The target is a cupin from Pseudomonadota, with this sequence: MVGPSQFFTGDVRIDPVWPADSGISASGSFVTFEPGARSAWHTHPAGQQLVVTSGVGLTQQWGGLIQEVRPGDVVWCPPGIKHWHGAAPTTSMTHLAVTATAEGKNVHWLEKVTDEQYSGPRAK

The starting nanobody, numbered sequentially along its chain, is: QLQLVESGGGLVQAGGSMRLSCAASRNIDSVLVGWHRQAPGKQRELVAKIFFSLTIYADSVKGRFTISRDNTKNTVYLQMNSLKVEDTAVYYCAAQPVGARGPYWGQGTQVTVSS

Computed backbone of the complex, before any changes:
Amino acid sequence: MVGPSQFFTGDVRIDPVWPADSGISASGSFVTFEPGARSAWHTHPAGQQLVVTSGVGLTQQWGGLIQEVRPGDVVWCPPGIKHWHGAAPTTSMTHLAVTATAEGKNVHWLEKVTDEQYSGPRAK
Amino acid sequence: QLQLVESGGGLVQAGGSMRLSCAASRNIDSVLVGWHRQAPGKQRELVAKIFFSLTIYADSVKGRFTISRDNTKNTVYLQMNSLKVEDTAVYYCAAQPVGARGPYWGQGTQVTVSS
Repeated sequence: MVGPSQFFTGDVRIDPVWPADSGISASGSFVTFEPGARSAWHTHPAGQQLVVTSGVGLTQQWGGLIQEVRPGDVVWCPPGIKHWHGAAPTTSMTHLAVTATAEGKNVHWLEKVTDEQYSGPRAK
Repeated sequence: QLQLVESGGGLVQAGGSMRLSCAASRNIDSVLVGWHRQAPGKQRELVAKIFFSLTIYADSVKGRFTISRDNTKNTVYLQMNSLKVEDTAVYYCAAQPVGARGPYWGQGTQVTVSS
């Protein structure tokens, strides 16, 4: 399915793999970001793990530097920490997102990541 | 084509341990692999998944089962400890390469836990 433009900038595809239900309180989806695409700022009430499968990704926690992530990297997005993730400017990125659910909710969407924020300083 | 062969099942006493193996016909380094089980009269359910260093467990097996893999042998393991009668089921290995339409399934291995 296509990532809604309300919560994503650029072209994003979401491919669900398993739902959060009966016996597992976390869902799994592959998410593909085309170059320059990214999520809005958001939080996960029960956290999220990301595993990069291809390309070069970017992630940032509020107040921190942008981190590059590469295939095989596992990223932990702690509960309640405002963050975003997406693809680098020149390369698509695909990751598995394993998102825990708390009381029927797994995400609280916030504002979009501006072009200025997306182009901010990166960690070395 | 990806082929999967499960082994290691059998009869075990409640409280005991057993290790299942799932041998893949080709490299699975970047393949999402999991164990599922189907008890008589029930639907097949997810037990555990592994993808790179990420592992996921059903609530009913957390703390008792451990999924792991040996990429040099193209094999995924399920270590099952503190087994209960309700763990009795046919256990299936499933592997889904990124981009594939759906998972490849093994033929299953029976695990029977006696009290």

All the structures and binding effects described here are computed predictions, not measurements.

Is Phe51→Gly/Ile56→Val predicted to make the nanobody hold the target more firmly? In the binder's CDR2 loop, Phe51 rests against target Phe30, Val51, Thr53 and Leu96, while binder Ile56 meets target Trp18 and Val98. No, the predicted hold is less firm, and the starting design remains the reference, the best design so far. The candidate has no reliable modelled placement. Both swaps remove hydrophobic surface, a plausible cost, but their effects cannot be separated.

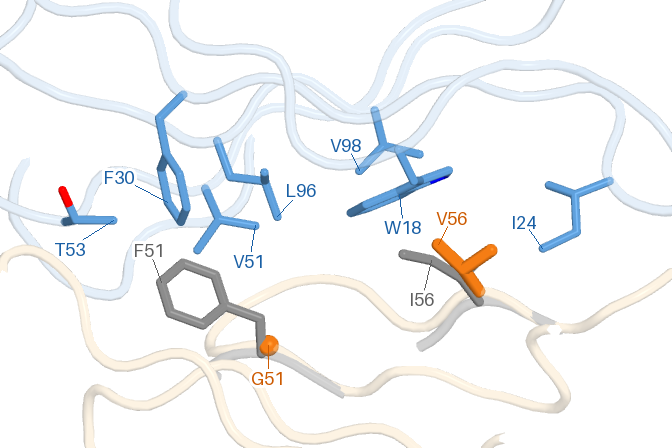
Phe51→Gly/Ile56→Val is laid onto the reference pose, with old side chains gray, new ones orange, and target residues, including Trp18, Phe30, Val51 and Leu96, blue. Here and below, any dashes link polar atoms that lie close in one sampled model; the discussion ignores those that don't recur across predictions.

What is the binding consequence of Phe51→Leu, which replaces that same ring against target Phe30, Val51, Thr53 and Leu96? Predicted binding is greatly enhanced, and this candidate becomes the reference. The leucine keeps contact with target Val51 and Leu96, and binder Val98 in CDR3 now reaches target Thr94. A smaller hydrophobic side chain probably sits more comfortably against these strands, even though it touches less of them.

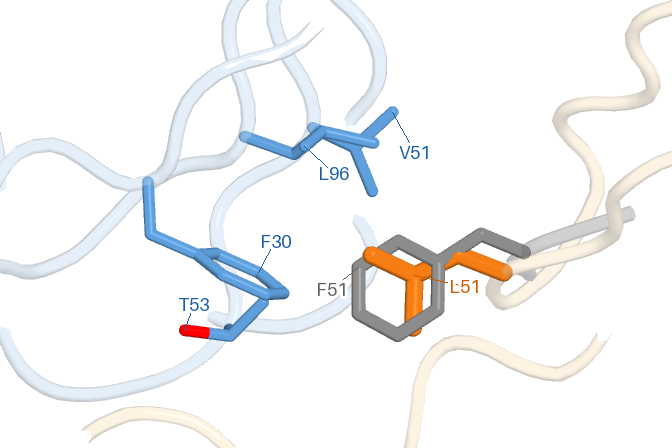
Phe51→Leu is shown with target Phe30, Val51, Thr53 and Leu96.

What happens to affinity when Leu51→Tyr replaces the leucine lying against target Val51 and Leu96? Predicted affinity falls sharply, so the leucine stays. No dependable binding arrangement emerges. Tyrosine brings back an aromatic ring and adds a hydroxyl, which may be too much bulk and polarity for this largely nonpolar spot.

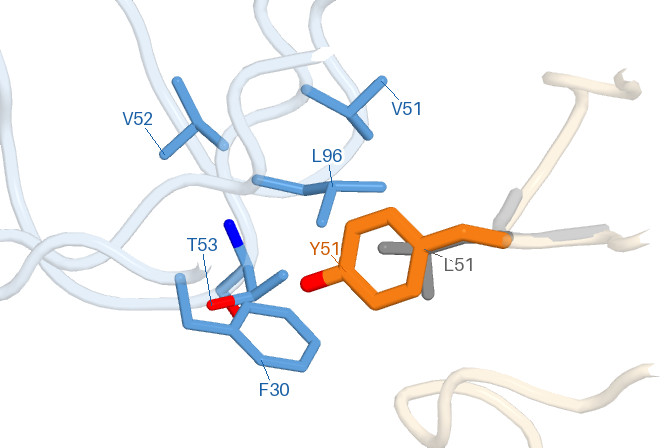
Leu51→Tyr is overlaid on the reference pose beside target Phe30, Val51, Thr53 and Leu96.

Does Leu32→Ile, at a CDR1 position touching target Trp18 and Phe30, make the modelled binder stickier? No, it is predicted to be less sticky, and the reference keeps Leu32. Isoleucine touches the same target residues, so the contacts alone do not explain the loss. Its branch sits closer to the backbone, which could subtly worsen the fit.

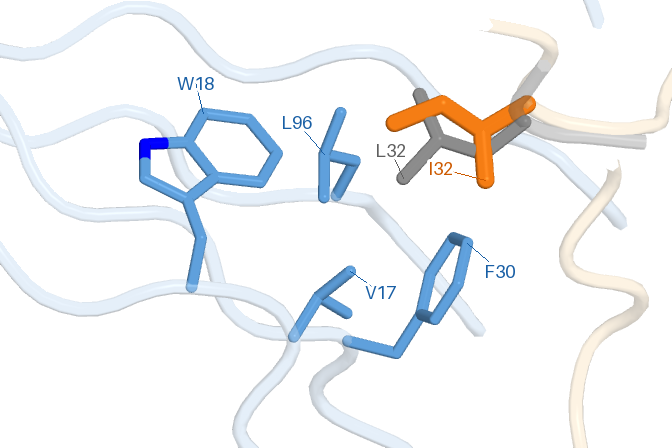
Leu32→Ile appears with target Val17, Trp18, Phe30 and Leu96.

Does computed binding go up, go down or stay flat with Arg101→Gly, which removes a CDR3 side chain that has no consistent contact with the target? It goes up in the prediction, and Gly101 joins the reference. The glycine makes no lasting contact either, and binder Leu54 loses its touch on target Val98. Neither observation accounts for the gain, though an indirect effect on loop shape is possible.

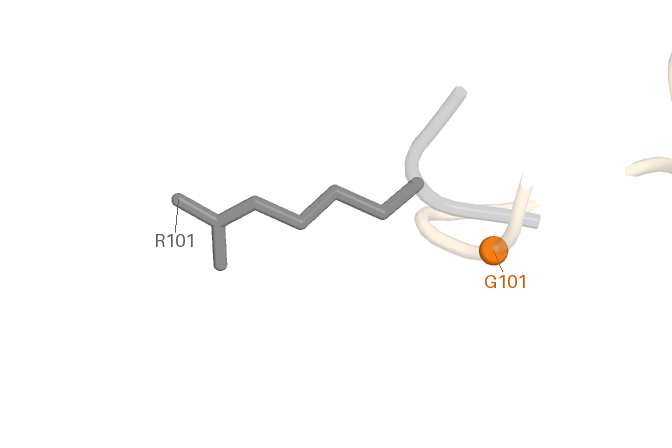
Arg101→Gly is shown with no target residue near enough to draw.

Might the Leu32→Arg/Gly99→Ser candidate be expected to bind more poorly? In the current reference, binder Leu32 leans on target Phe30 and Leu96, and binder Gly99 grazes target Arg13 and Asp15. Yes, much poorer binding is expected, and neither swap is kept. The modelled complex is too uncertain to show new contacts. Burying a charge among hydrophobic residues is a likely problem, although the serine may contribute.

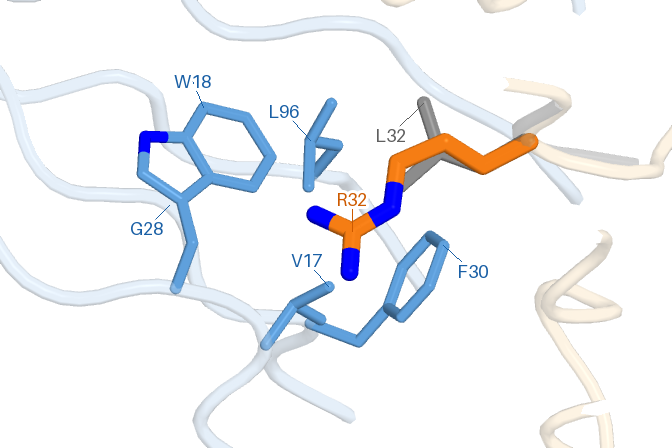
Leu32→Arg is laid onto the reference pose near target Val17, Trp18, Phe30 and Leu96.

Is the target predicted to be bound more firmly with Ser53→Gly/Ile56→Leu? Binder Ser53 only brushes target Val74, whereas binder Ile56 sits against target Trp18 and Val98. No, the predicted grip is far weaker, and the reference stands. The candidate finds no convincing position on the target. Glycine could loosen CDR2, leucine could be the wrong shape beside the target's tryptophan, or both could matter.

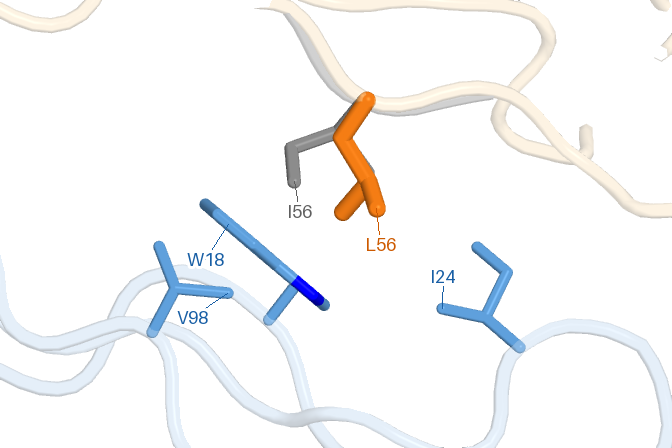
Ile56→Leu is overlaid on the reference pose with target Trp18, Ile24 and Val98.

How does binding respond to Lys49→Trp/Ala58→Ile? Binder Lys49 lies against target Trp18, and binder Ala58 just reaches target Gly23 and Ile24. Computed binding is enhanced, and both swaps enter the reference. The new tryptophan contacts target Val17 as well as Trp18, while the isoleucine settles against the target loop at Gly23 and Ile24. Each plausibly buries more nonpolar surface, but the gain can only be credited to the pair.

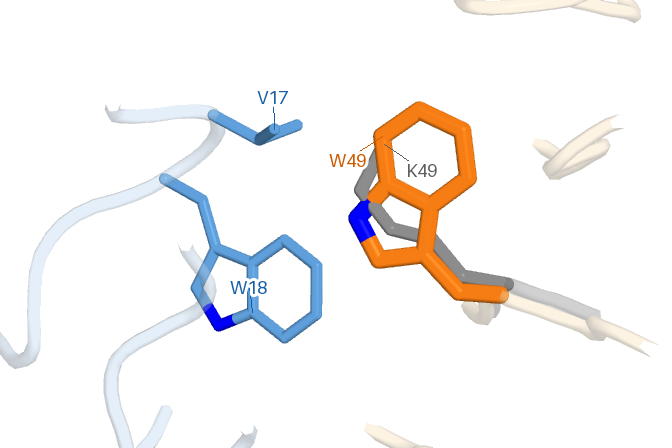
Lys49→Trp is shown beside target Val17 and Trp18.

What does Val33→Met do to affinity, given that this CDR1 valine has no regular partner on the target? Predicted affinity holds about steady, and the reference keeps the valine. Methionine also forms no persistent contact, which may be why the longer side chain makes so little difference here.

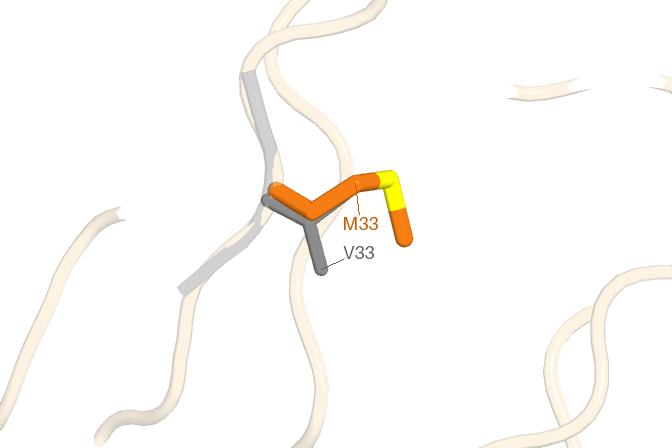
Val33→Met appears without any target residue in drawing range.

Is the modelled binder stickier with Leu32→Tyr, which puts a ring where leucine meets target Phe30 and Leu96? No, it is predicted to be far less sticky, and the swap is dropped. There is no trustworthy bound structure to inspect. An aromatic neighbour on the target does not guarantee room for another ring, and tyrosine is probably too large for this space.

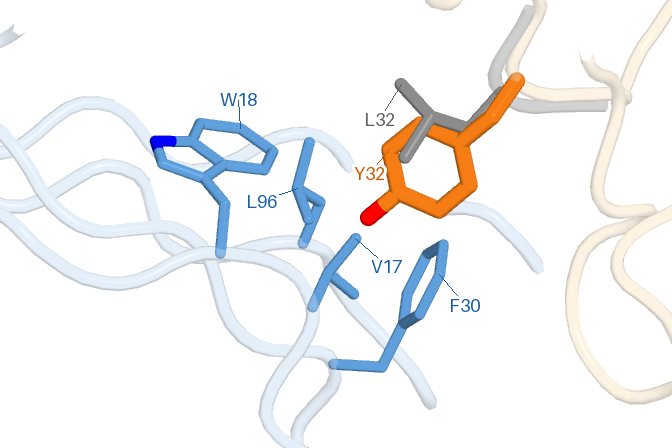
Leu32→Tyr is placed on the reference pose among target Val17, Trp18, Phe30 and Leu96.

Up, down or flat: where does Phe52→Leu send binding, when the original CDR2 ring lies on target Val51 and Gly72? Far down, by prediction, so the binder retains Phe52. Leucine still touches target Val51 but trades Gly72 for Thr53, and binder Leu51 picks up target Phe30. These new contacts apparently cannot replace a flat ring reaching over the target's glycine, where the lack of a side chain leaves the backbone accessible.

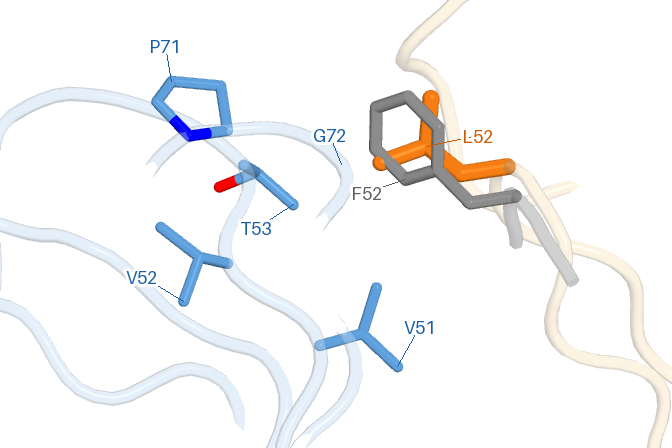
Phe52→Leu is shown with target Val51, Thr53, Pro71 and Gly72.

Is poorer binding expected from Leu51→Phe, which restores the starting residue where leucine now touches target Val51, Thr53 and Leu96? Yes, much poorer binding is predicted, and Leu51 remains. The candidate's placement is uncertain. Still, the preference for leucine over phenylalanine holds in this altered binder too, supporting the idea that a ring crowds the site.

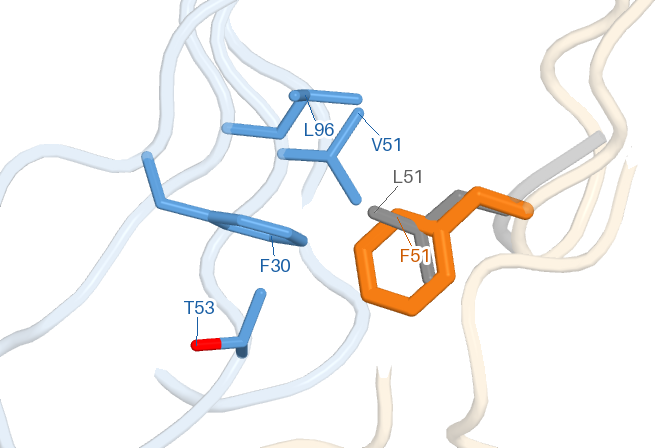
Leu51→Phe appears beside target Phe30, Val51, Thr53 and Leu96.

Does Ile58→Leu, at the binder residue resting on target Gly23 and Ile24, give a firmer predicted hold than the reference? No, the modelled hold is about as firm, and Ile58 stays. Leucine keeps only the contact with target Gly23, while binder Ile56 gains one with target Ile24. That handover may explain why the change in shape is tolerated.

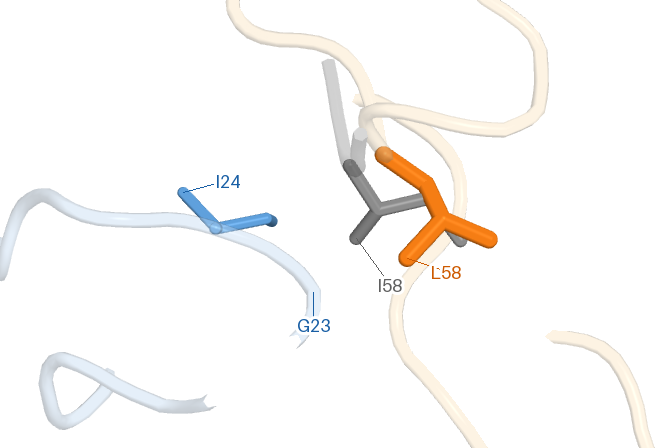
Ile58→Leu is shown next to target Gly23 and Ile24.

What follows for binding when Phe52→Met replaces the ring on target Val51 and Gly72 with a flexible chain? Predicted binding is greatly reduced, leaving the reference unchanged. No clear bound arrangement results. With leucine and methionine both faring badly, hydrophobicity alone seems insufficient here, and the ring's broad, rigid face probably matters.

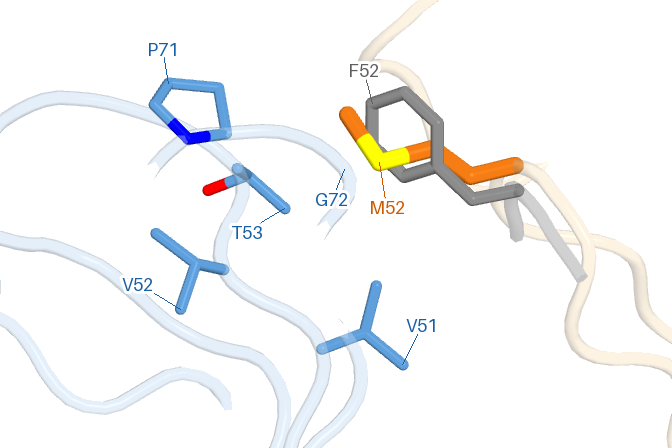
Phe52→Met is shown with target Val51, Thr53, Pro71 and Gly72.

What happens to affinity with Val33→Met/Gly101→Arg, two swaps at binder positions that lack stable contact with the target? Predicted affinity rises, and both are carried into the reference. Neither new residue engages the target consistently, so the contacts offer no explanation. Met33 alone made little difference, and removing Arg101 helped an earlier design, which suggests that these positions act indirectly and depend on the surrounding sequence.

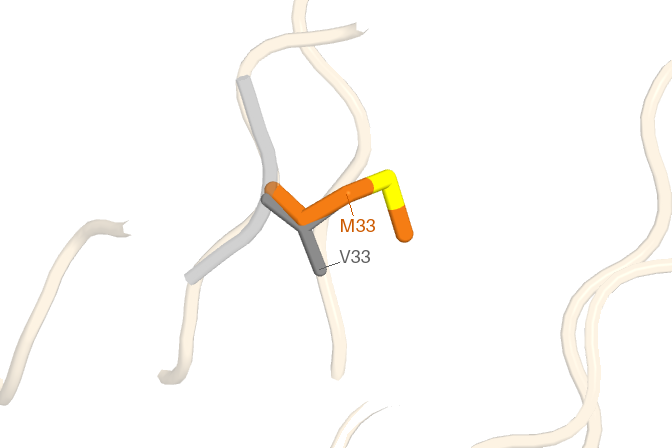
Val33→Met is shown with no target residue close enough to include.

Is Ser30→Val/Leu32→Phe expected to make a stickier binder? Binder Ser30 skims target Thr53, while binder Leu32 nestles against target Phe30 and Leu96. No, the candidate is computed to be far less sticky and is set aside. Its position on the target is unresolved. Crowding by the phenylalanine would fit the tyrosine result at the same position, but the valine could also disturb CDR1.

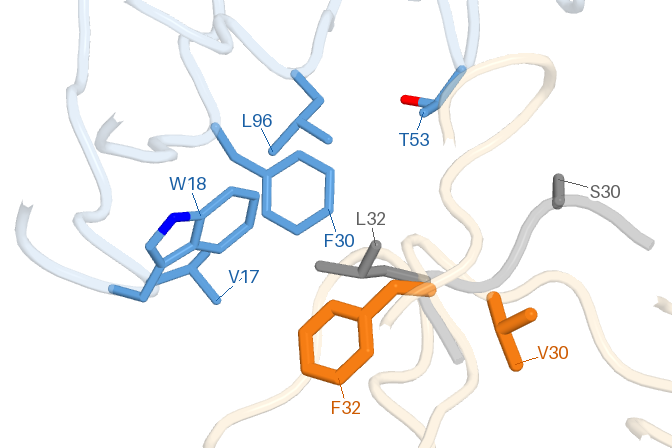
Ser30→Val/Leu32→Phe is overlaid on the reference pose with target Trp18, Phe30, Thr53 and Leu96.

Is computed binding up, down or flat after Ile56→Trp/Gln96→Glu? Binder Ile56 contacts target Trp18 and Val98, and Gln96 in the binder's CDR3 lies against target Val17. Predicted binding is steeply down, and neither swap is retained. The model gives no reliable view of the new contacts. Tryptophan may overfill the space, and glutamate may put a charge against a nonpolar surface, so either could be responsible.

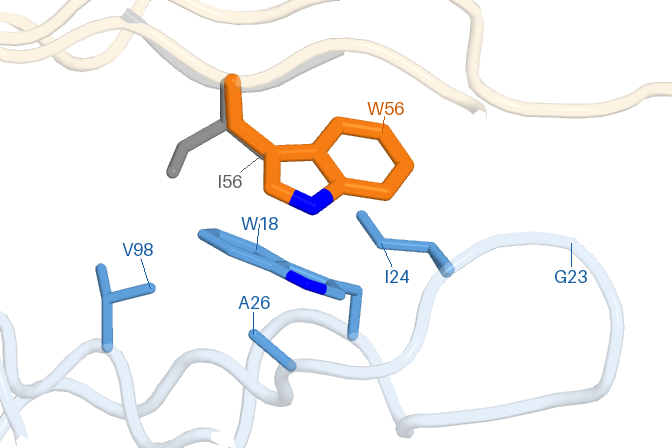
Ile56→Trp is placed on the reference pose near target Trp18, Ile24, Ala26 and Val98.

Might Leu32→Thr/Gly99→Ala weaken predicted binding? Binder Leu32 touches target Phe30 and Leu96, and binder Gly99 has only a glancing contact with target Asp15. Yes, far weaker binding is expected, so the reference stands. No well-defined complex is predicted. Threonine is shorter and more polar than leucine and may leave the hydrophobic patch poorly covered, while alanine could restrict the CDR3 backbone.

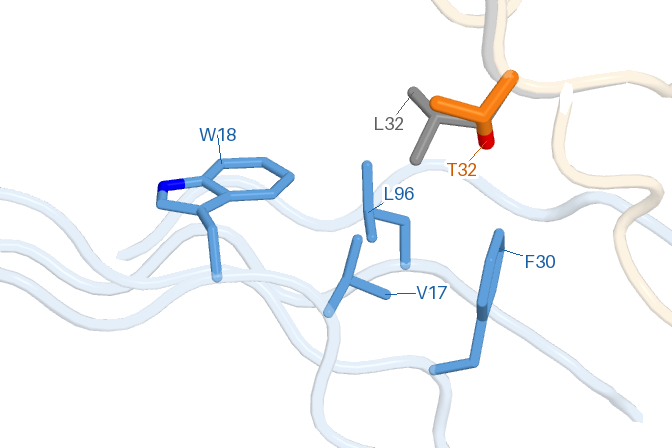
Leu32→Thr is laid onto the reference pose beside target Val17, Trp18, Phe30 and Leu96.

The best design of the series carries Val33→Met/Lys49→Trp/Phe51→Leu/Ala58→Ile relative to the start. It is predicted to bind far better than the starting nanobody, and its interface is modelled with confidence.

Its sequence is: QLQLVESGGGLVQAGGSMRLSCAASRNIDSVLMGWHRQAPGKQRELVAWILFSLTIYIDSVKGRFTISRDNTKNTVYLQMNSLKVEDTAVYYCAAQPVGARGPYWGQGTQVTVSS

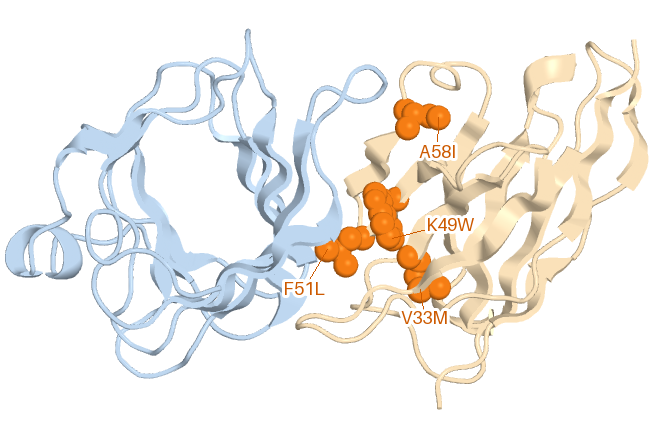
The whole final complex shows the target in pale blue and the binder in pale orange, with side chains that differ from the start as orange spheres.

For this cupin, the predictions favor closely fitted hydrophobic side chains across the target strands bearing Val17, Trp18, Phe30, Val51, Leu96 and Val98. The clearest preferences in the binder are leucine at 32, against target Phe30 and Leu96; leucine at 51, against target Val51, Thr53 and Leu96; and phenylalanine at 52, spanning target Val51 and Gly72. Binder Trp49 and Ile58 are favored as a pair, although leucine does about as well at 58. Isoleucine is the safest choice at 56, with the caveat that every replacement there comes with a second swap.

Around this core, binder Leu46 meets target Trp18, binder Leu54 meets target Val51, binder Gln96 meets target Val17, and binder Val98 meets target Phe30 and Thr94. Binder Asp59 adds a backbone-to-backbone hydrogen bond with target Gly23. None of these supporting residues is tested alone. Binder Met33 and Arg101 are favored together despite making no consistent contact.

The predictions argue against aromatic rings at binder positions 32 and 51, and against trading the ring at 52 for an aliphatic chain. Charged or small polar residues at 32 also look risky, though that evidence comes from paired swaps. Even isoleucine there lowers predicted binding, so the favored side chain is one that matches the shape of its site as well as its hydrophobic character.